Side-chain swaps in a nanobody against acyl-CoA thioester hydrolase

Our target is an acyl-CoA thioester hydrolase, with this sequence: MIKHSHNVRVYYEDTDAGGIVYYANYLKFLERARTEWLRQMGTDQDILLERSVGFVVKRVEMDNHAPARFNELLCIQSEIVELKRASLVFKQIIISPNKQCLVSALIRVACVNLSNMKPQAIPDKILGEFSRVI

Our binder is a nanobody, which starts out as: EVQLVESGGGLVQAGGSLRLSCAASGRTSIISFMGWFRQAPGKERTFVARIVISTGNTYYADSVKGRFTISRDNAKNTVYLQMNSLKPEDTAIYYCAAYNYRLLGFLEEYWGQGTQVTVSS

Modelled complex:
Amino acid sequence: MIKHSHNVRVYYEDTDAGGIVYYANYLKFLERARTEWLRQMGTDQDILLERSVGFVVKRVEMDNHAPARFNELLCIQSEIVELKRASLVFKQIIISPNKQCLVSALIRVACVNLSNMKPQAIPDKILGEFSRVI
Amino acid sequence: EVQLVESGGGLVQAGGSLRLSCAASGRTSIISFMGWFRQAPGKERTFVARIVISTGNTYYADSVKGRFTISRDNAKNTVYLQMNSLKPEDTAIYYCAAYNYRLLGFLEEYWGQGTQVTVSS
């Protein structure tokens, strides 16, 4: 099983008045990590849009175990824990500099035809990339 | 946050032309692509055309290729559908749609109220 790591520094804009990351901003960090991983696999959003291929989040399950704070360098680890013909599930965790798990999430993503929003098969090239990291 | 207003619909004879307009207002900077859908009486809403804002690339349903052209005027935040060689089968309510789509993120959809196009024999 191959995991992807992406680092994010917490800035003031990510925090509330107490210097703690506002919980909805974790979703942005998790999305950046997924996007960067797919980029490393060679997937170009513009080409997917030309073919009406979309990858959309259908479900988020997120546990907040402990807060992330201003100026911490977070590590987001991502893995694909389920792969189907037209969907996949990411497991993502956010780890503090001292290796504590702060956030864990399961993110269900569907491959859809952007013209009608119905499920469609993940294109073979992209499916192959996902299969190599399971 | 994004509002869409369609105009340009009407009654036209078969073989004629119409140009639909869709003006976008509000937080238009978040729009990644826009398009047109249509719904004939008693039918599902179906895809007509789409334009990707960043690239200008266009896509068409097979039933309208060669007859319809989608375009955008960046200065006016307006998308157009030029409809040529109209057929009675093109009779429908035409809806403008805009999307905030990010890869592996949530999808947000915005819709206009629709404009009627009627093509008579």
């Amino acid at each position: 099983m191959i995991k992807h790591s992406h680092n994010v520094r917490v800035y003031y804009e990510d925090t509330d008045a107490g210097g703690i990351v506002y919980y909805a901003n974790y979703l942005k960090f998790l999305e950046r990590a997924r996007t960067e991983w797919l980029r490393q696999m060679g997937t170009d959003q513009d080409i997917l849009l030309e073919r009406s291929v979309g990858f959309v989040v259908k479900r988020v399950e997120m546990d907040n175990h402990a807060p992330a704070r201003f100026n911490e360098l977070l590590c987001i680890q991502s893995e694909i824990v389920e792969l189907k013909r037209a969907s996949l599930v990411f497991k993502q965790i956010i780890i503090s500099p001292n290796k504590q798990c702060l956030v864990s999430a399961l993110i269900r993503v569907a491959c859809v035809n952007l013209s009608n929003m119905k499920p469609q098969a993940i294109p073979d090239k992209i499916l192959g990339e996902f299969s190599r990291v399971i | 946050e994004v509002q869409l207003v369609e105009s340009g619909g009407g009654l036209v004879q078969a073989g004629g032309s119409l140009r639909l307009s869709c003006a976008a207002s509000g937080r238009t900077s978040i729009i990644s692509f826009m398009g047109w859908f249509r719904q004939a009486p008693g039918k599902e809403r179906t895809f007509v055309a789409r334009i990707v804002i960043s690239t200008g690339n266009t896509y068409y349903a097979d039933s309208v290729k060669g007859r319809f052209t989608i375009s955008r005027d960046n200065a006016k935040n307006t998308v157009y559908l030029q409809m040529n060689s109209l057929k009675p089968e093109d009779t429908a309510i035409y809806y403008c749609a805009a999307y905030n789509y990010r890869l592996l993120g949530f999808l947000e959809e915005y819709w206009g109220q629709g404009t009627q196009v009627t093509v008579s024999s």

The site combines target helices, bearing Glu31, Arg34, Leu38, Gln45 and Leu49, with a strand running through Phe55 and Val57 and a loop around Leu114. The nanobody's CDR3 loop lies between the helices and the strand, while CDR1, CDR2 and the framework meet the area around target Leu49 and Ser115. Residues are numbered sequentially along each chain, not by an antibody scheme.

Nothing here is measured in a lab: every structure, and the verdict on every swap, comes from a computer prediction. We compare each mutant with the parent sequence, meaning the best design up to that point.

We begin in CDR3 with leucine 104 to methionine, which is predicted to boost binding. Like the leucine, methionine hydrogen-bonds through its backbone to target Arg34 and Phe55 and nestles against those residues, Phe90 and Val109. It gives up target Leu38, but binder Tyr101 gains contact with target Gln45, and binder Leu103 with Asp44. Perhaps the flexible, unbranched side chain lets the loop settle more comfortably. Met104 joins the parent sequence.

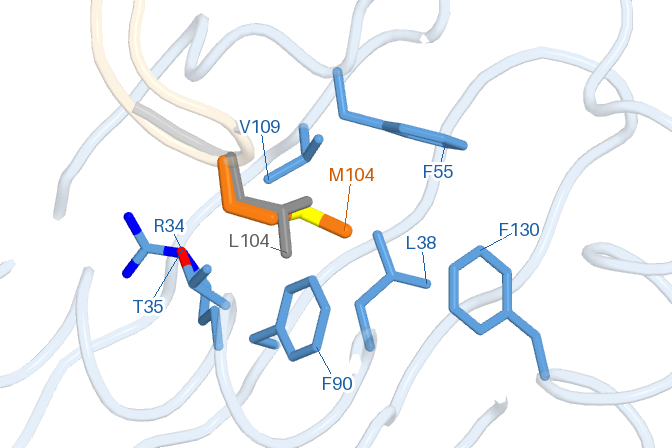
Leucine 104 to methionine, with the old side chain gray, the new one orange, and target residues including Arg34, Phe55, Phe90 and Val109 blue. Here and below, any dashes link polar atoms that lie close in one sampled model; the text counts only contacts that most of the models share.

In CDR2, threonine 55 to methionine leaves predicted binding about the same. The threonine only grazes target Asp46, and the methionine finds no lasting partner, so this position seems to contribute little. We keep threonine.

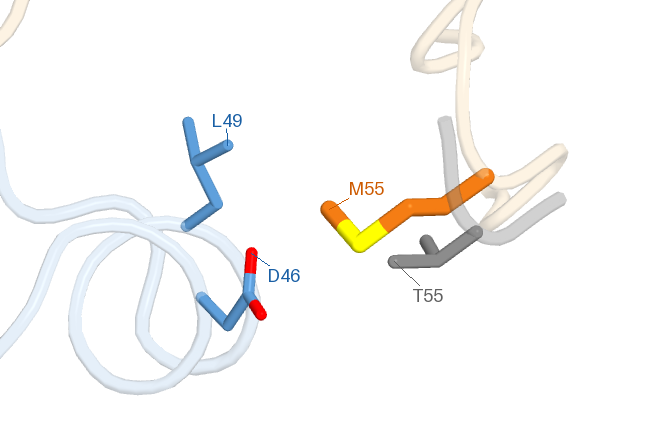
Threonine 55 to methionine, with target Asp46 and Leu49.

Tyrosine 101 to lysine, in CDR3, gives a poorer predicted binder. The tyrosine lies against target Gln45, Leu49, Gly54, Phe55 and Val56, and its side chain hydrogen-bonds to the backbone of Phe55. Lysine merely brushes Gln45. A flexible, charged chain is probably a poor substitute for a ring that both covers a greasy surface and bonds to it, and the tyrosine stays.

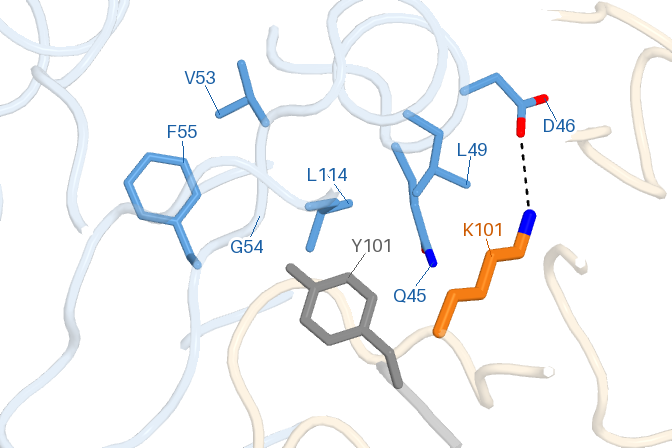
Tyrosine 101 to lysine, with target Gln45, Leu49, Gly54 and Phe55.

Isoleucine 53 to tryptophan makes no appreciable difference to predicted binding. Neither side chain at this CDR2 position holds a contact with the target, so the added bulk has nothing to press against. The parent sequence stands.

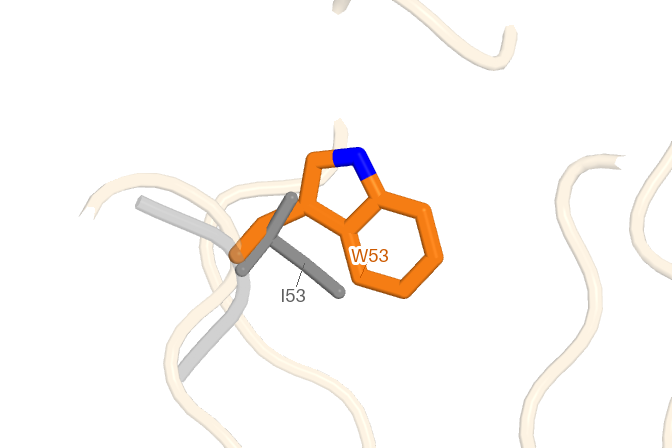
Isoleucine 53 to tryptophan, with no target residue near enough to draw.

With glycine 105 to tyrosine, in CDR3, predicted binding holds roughly level. The backbone hydrogen bond to target Val57 survives, and the ring adds contact with target Leu27 and Glu31. However, binder Val52 lets go of target Leu49, and binder Tyr101 of Gln45. The gains and losses may cancel, and glycine remains.

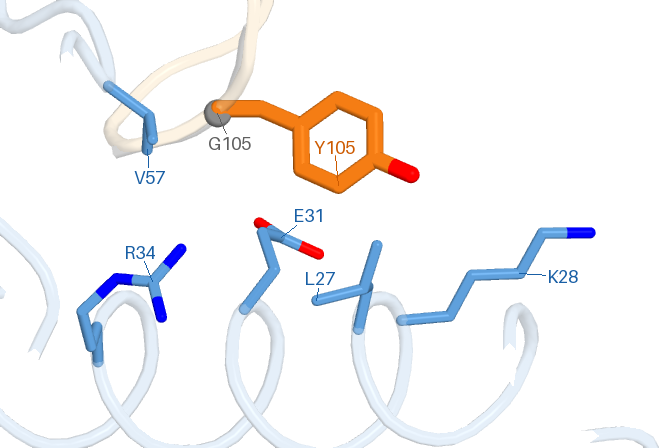
Glycine 105 to tyrosine, with target Leu27, Glu31 and Val57.

At the same position, glycine 105 to methionine is predicted to diminish binding. It too keeps the bond to target Val57, but its side chain rests on Glu31 without reaching Leu27. Binder Phe33, Arg50 and Val52 all lose contacts with target Leu49. Methionine may disturb the fit without the compensation a ring offers, so we drop it.

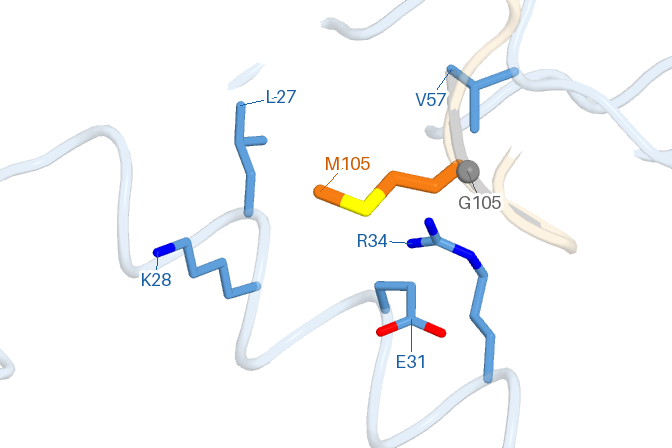
Glycine 105 to methionine, with target Leu27, Glu31 and Val57.

Leucine 103 to arginine is also a poorer predicted binder. This CDR3 leucine sits among target Leu38, Asp44, Gln45, Leu48 and Phe55. Arginine forms a salt bridge with target Asp46, but abandons the hydrophobic partners and brings its positive charge close to target Arg39. The salt bridge apparently cannot pay for that, and we keep leucine.

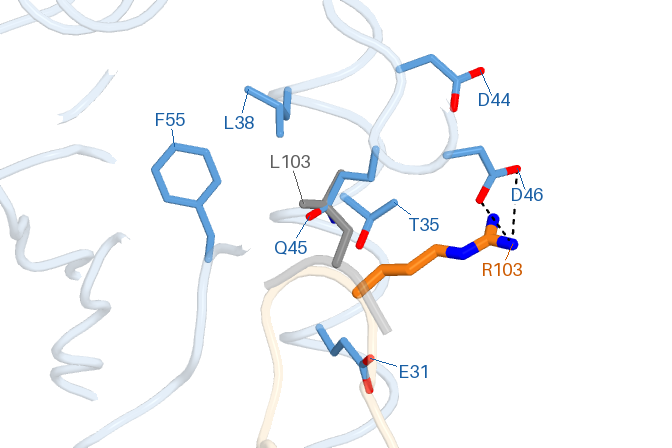
Leucine 103 to arginine, with target Leu38, Gln45, Asp46 and Phe55.

Next door, methionine 104 to asparagine diminishes predicted binding. The backbone bonds to target Arg34 and Phe55 persist, but the shorter, polar side chain no longer packs against Phe55, Phe90 or Val109. Since leucine and methionine both reach those residues, filling this hydrophobic pocket likely matters in its own right. Met104 is retained.

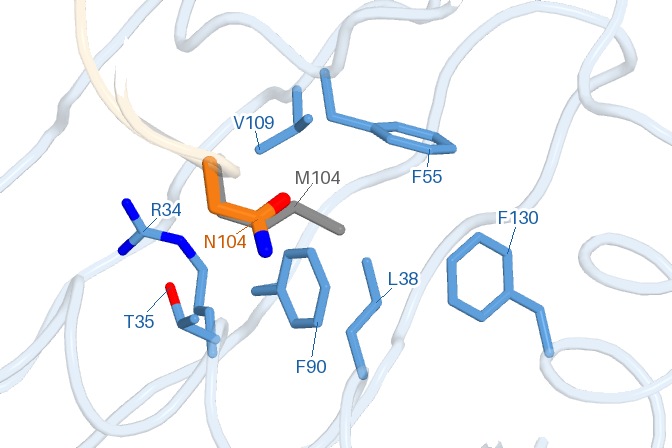
Methionine 104 to asparagine, with target Arg34, Phe55, Phe90 and Val109.

Further along CDR3, leucine 107 to lysine yields a poorer predicted binder. Both side chains touch target Val56 and Met117, so the local contacts alone do not explain it. A charge may be unwelcome beside those nonpolar residues, and binder Tyr101 and Leu103 also lose their backbone bonds to target Gln45. The swap is set aside.

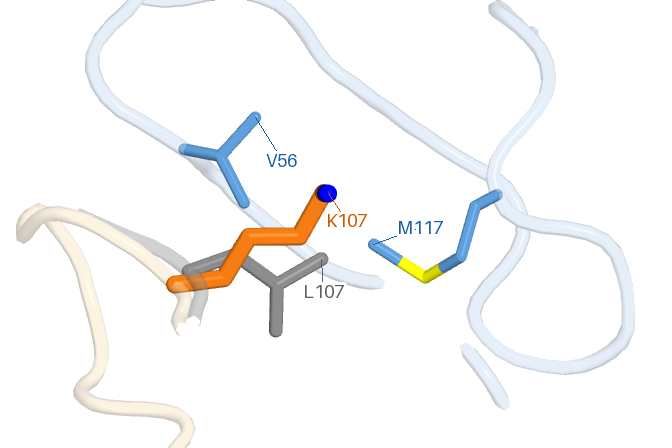
Leucine 107 to lysine, with target Val56 and Met117.

For leucine 103 to phenylalanine, the prediction is essentially unchanged binding. The ring keeps the leucine's contacts with target Leu38, Gln45, Leu48 and Phe55 and leans on Thr35, though it loses Asp44 and the backbone bond to Gln45. Taken with the arginine result, this suggests that hydrophobic character counts for more than exact shape. Leucine stays.

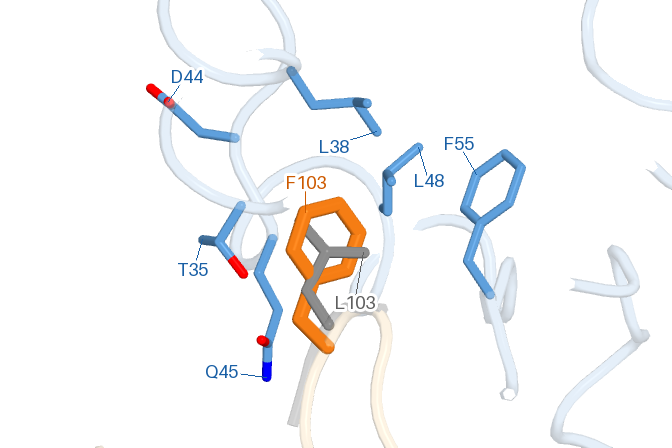
Leucine 103 to phenylalanine, with target Thr35, Leu38, Leu48 and Phe55.

Glycine 105 to glutamine is predicted to diminish binding. Glutamine preserves the backbone bond to target Val57 and adds a hydrogen bond to Glu31, but binder Arg102 loses its salt bridge to that same glutamate. The new bond may simply displace a more useful one, and like methionine, glutamine misses target Leu27. We stay with glycine.

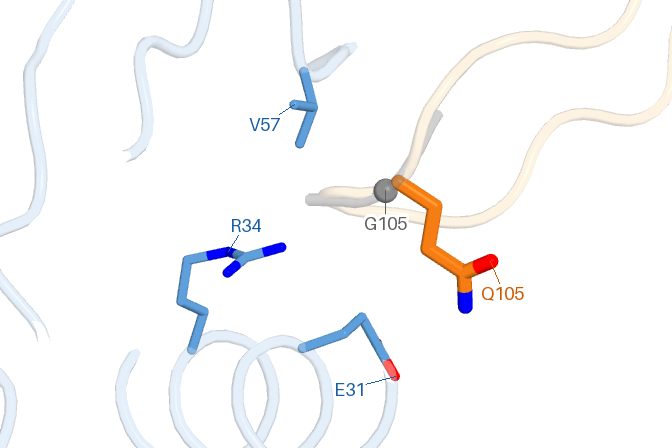
Glycine 105 to glutamine, with target Glu31, Arg34 and Val57.

Glycine 105 to phenylalanine comes out about even in predicted binding. The ring lies on target Leu27, Lys28 and Glu31 with the Val57 bond intact, while binder Phe33 and Val52 slip off target Leu49. Both aromatics tried here reach Leu27, which may be why they break even. Neither displaces glycine.

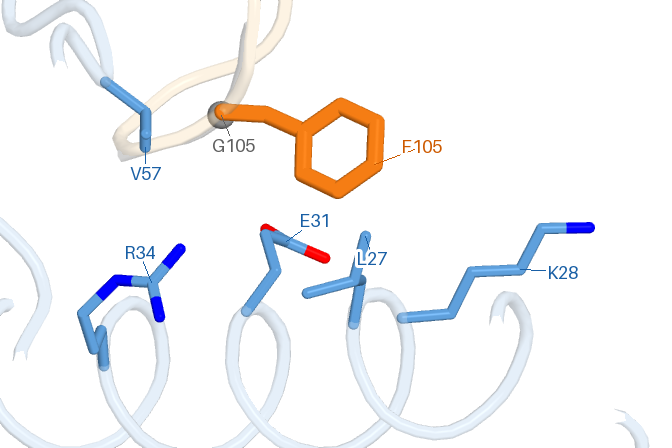
Glycine 105 to phenylalanine, with target Leu27, Lys28, Glu31 and Val57.

Back in CDR2, tyrosine 59 to lysine makes a far better predicted binder. The tyrosine rests on target Glu50 and hydrogen-bonds to its backbone, whereas lysine only skims target Glu50, Ser52 and Ser115. Binder Tyr101 picks up target Leu114, but the contacts hardly explain so large a gain. A positive charge near Glu50 could help, although no salt bridge appears. Lys59 enters the parent sequence alongside Met104.

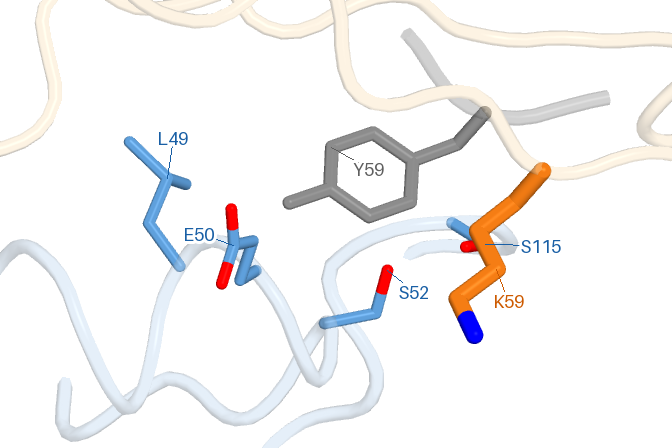
Tyrosine 59 to lysine, with target Glu50, Ser52 and Ser115.

In CDR1, phenylalanine 33 to leucine is predicted to boost binding. Both residues sit against target Leu49 and Leu114, and elsewhere binder Arg102 and Leu107 actually lose some packing. The smaller side chain may fit better against the target's leucines, though the contacts do not show why. We carry Leu33 forward too.

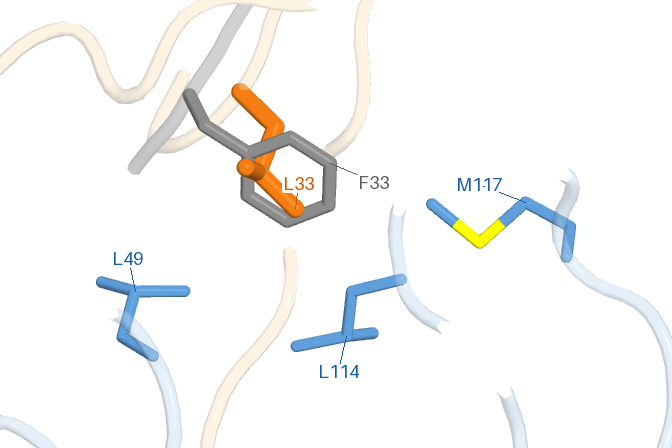
Phenylalanine 33 to leucine, with target Leu49, Leu114 and Met117.

Isoleucine 53 to valine has no real effect on predicted binding. Valine, like isoleucine and tryptophan, makes no persistent target contact, so size here seems immaterial. The parent sequence is unchanged.

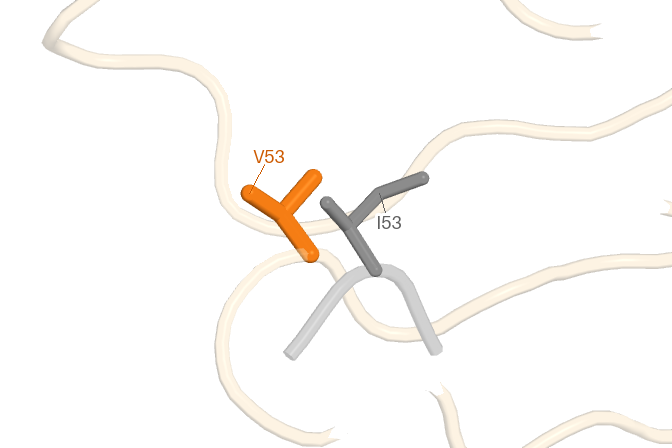
Isoleucine 53 to valine, with no target residue within drawing range.

Its CDR2 neighbor, swapped from valine 52 to methionine, gives a comparable predicted binder. Methionine touches target Leu49 just as valine does, while binder Leu33 loses target Leu49 and Leu114. The longer side chain appears to add nothing useful, and valine remains.

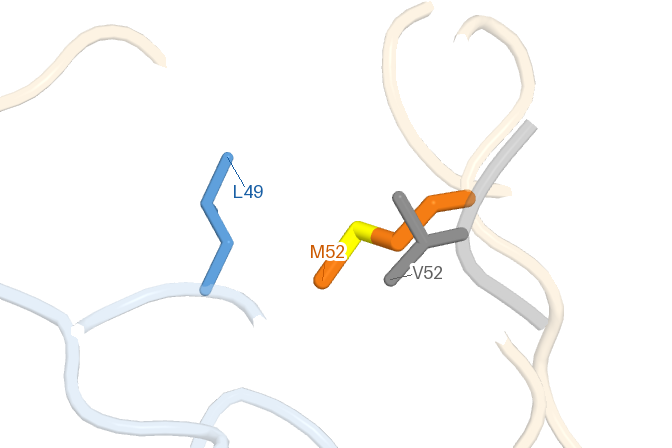
Valine 52 to methionine, with target Leu49.

Leucine 103 to phenylalanine, now in the parent sequence carrying Lys59 and Leu33, again leaves predicted binding about where it is. The ring covers target Thr35, Leu38, Gln45, Leu48 and Phe55, but the leucine's backbone bonds to Thr35 and Gln45 are gone. Hydrophobic packing is presumably enough to hold the position, and we keep leucine.

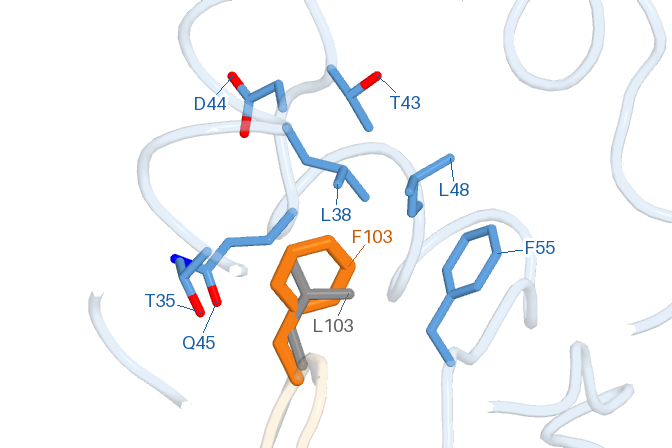
Leucine 103 to phenylalanine, with target Thr35, Leu38, Gln45, Leu48 and Phe55.

Tyrosine 101 to methionine is predicted to diminish binding sharply. Methionine still touches target Leu49, Val56 and Leu114, but loses the packing against Gln45 and Gly54 and the hydrogen bond to the Phe55 backbone. The binder's framework residues Phe37 and Phe47 also part from target Asn116. Lysine likewise loses Gly54 and the Phe55 bond, so the ring and its hydroxyl probably matter beyond mere greasiness. Tyr101 stays.

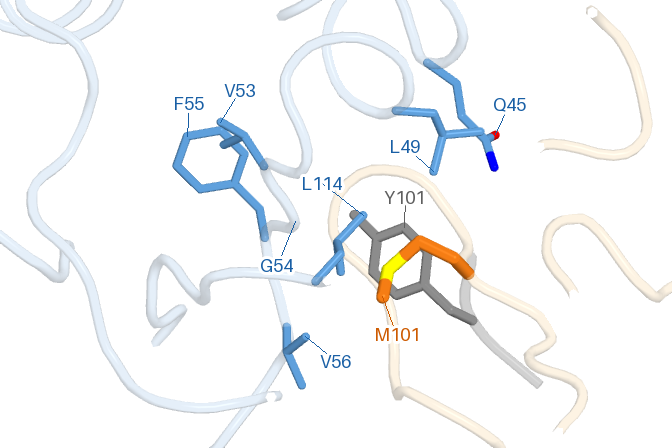
Tyrosine 101 to methionine, with target Leu49, Gly54, Phe55, Val56 and Leu114.

The best design overall therefore carries leucine 104 to methionine, tyrosine 59 to lysine and phenylalanine 33 to leucine. It is a far better predicted binder than the starting nanobody, and its modelled interface is a confident one.

Here is its sequence: EVQLVESGGGLVQAGGSLRLSCAASGRTSIISLMGWFRQAPGKERTFVARIVISTGNTKYADSVKGRFTISRDNAKNTVYLQMNSLKPEDTAIYYCAAYNYRLMGFLEEYWGQGTQVTVSS

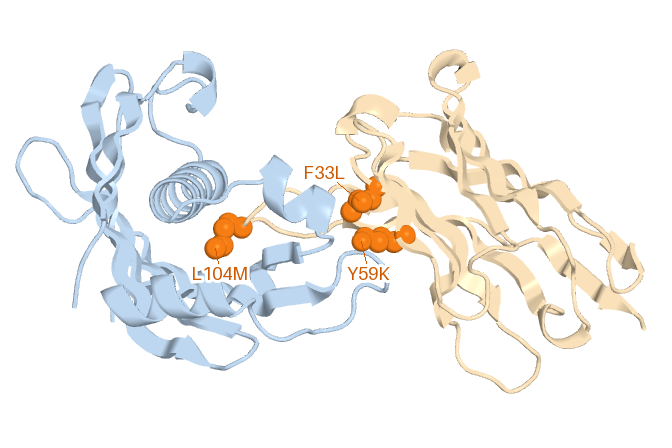
The whole final complex, with the target pale blue, the binder pale orange, and side chains that differ from the start as orange spheres.

So what does this target want? The predictions favor a CDR3 that bonds backbone to backbone with target Phe55 and Val57 and fills the nonpolar surfaces alongside. On the binder, that means tyrosine at 101, leucine or phenylalanine at 103, methionine ahead of leucine at 104, and leucine at 107. Glycine suffices at 105, where aromatics are tolerated, and Arg102 supplies a salt bridge to target Glu31. Outside CDR3, the predictions favor leucine at 33, against target Leu49 and Leu114, and strongly favor lysine over tyrosine at 59. The swaps tried at binder positions 52, 53 and 55 change little.

The predictions argue against replacing the binder's Tyr101 with a flexible chain, putting charged or polar side chains at 103, 104 or 107, and placing methionine or glutamine at 105. On this surface, a new salt bridge or hydrogen bond is not expected to help if it costs hydrophobic packing or displaces an existing partner.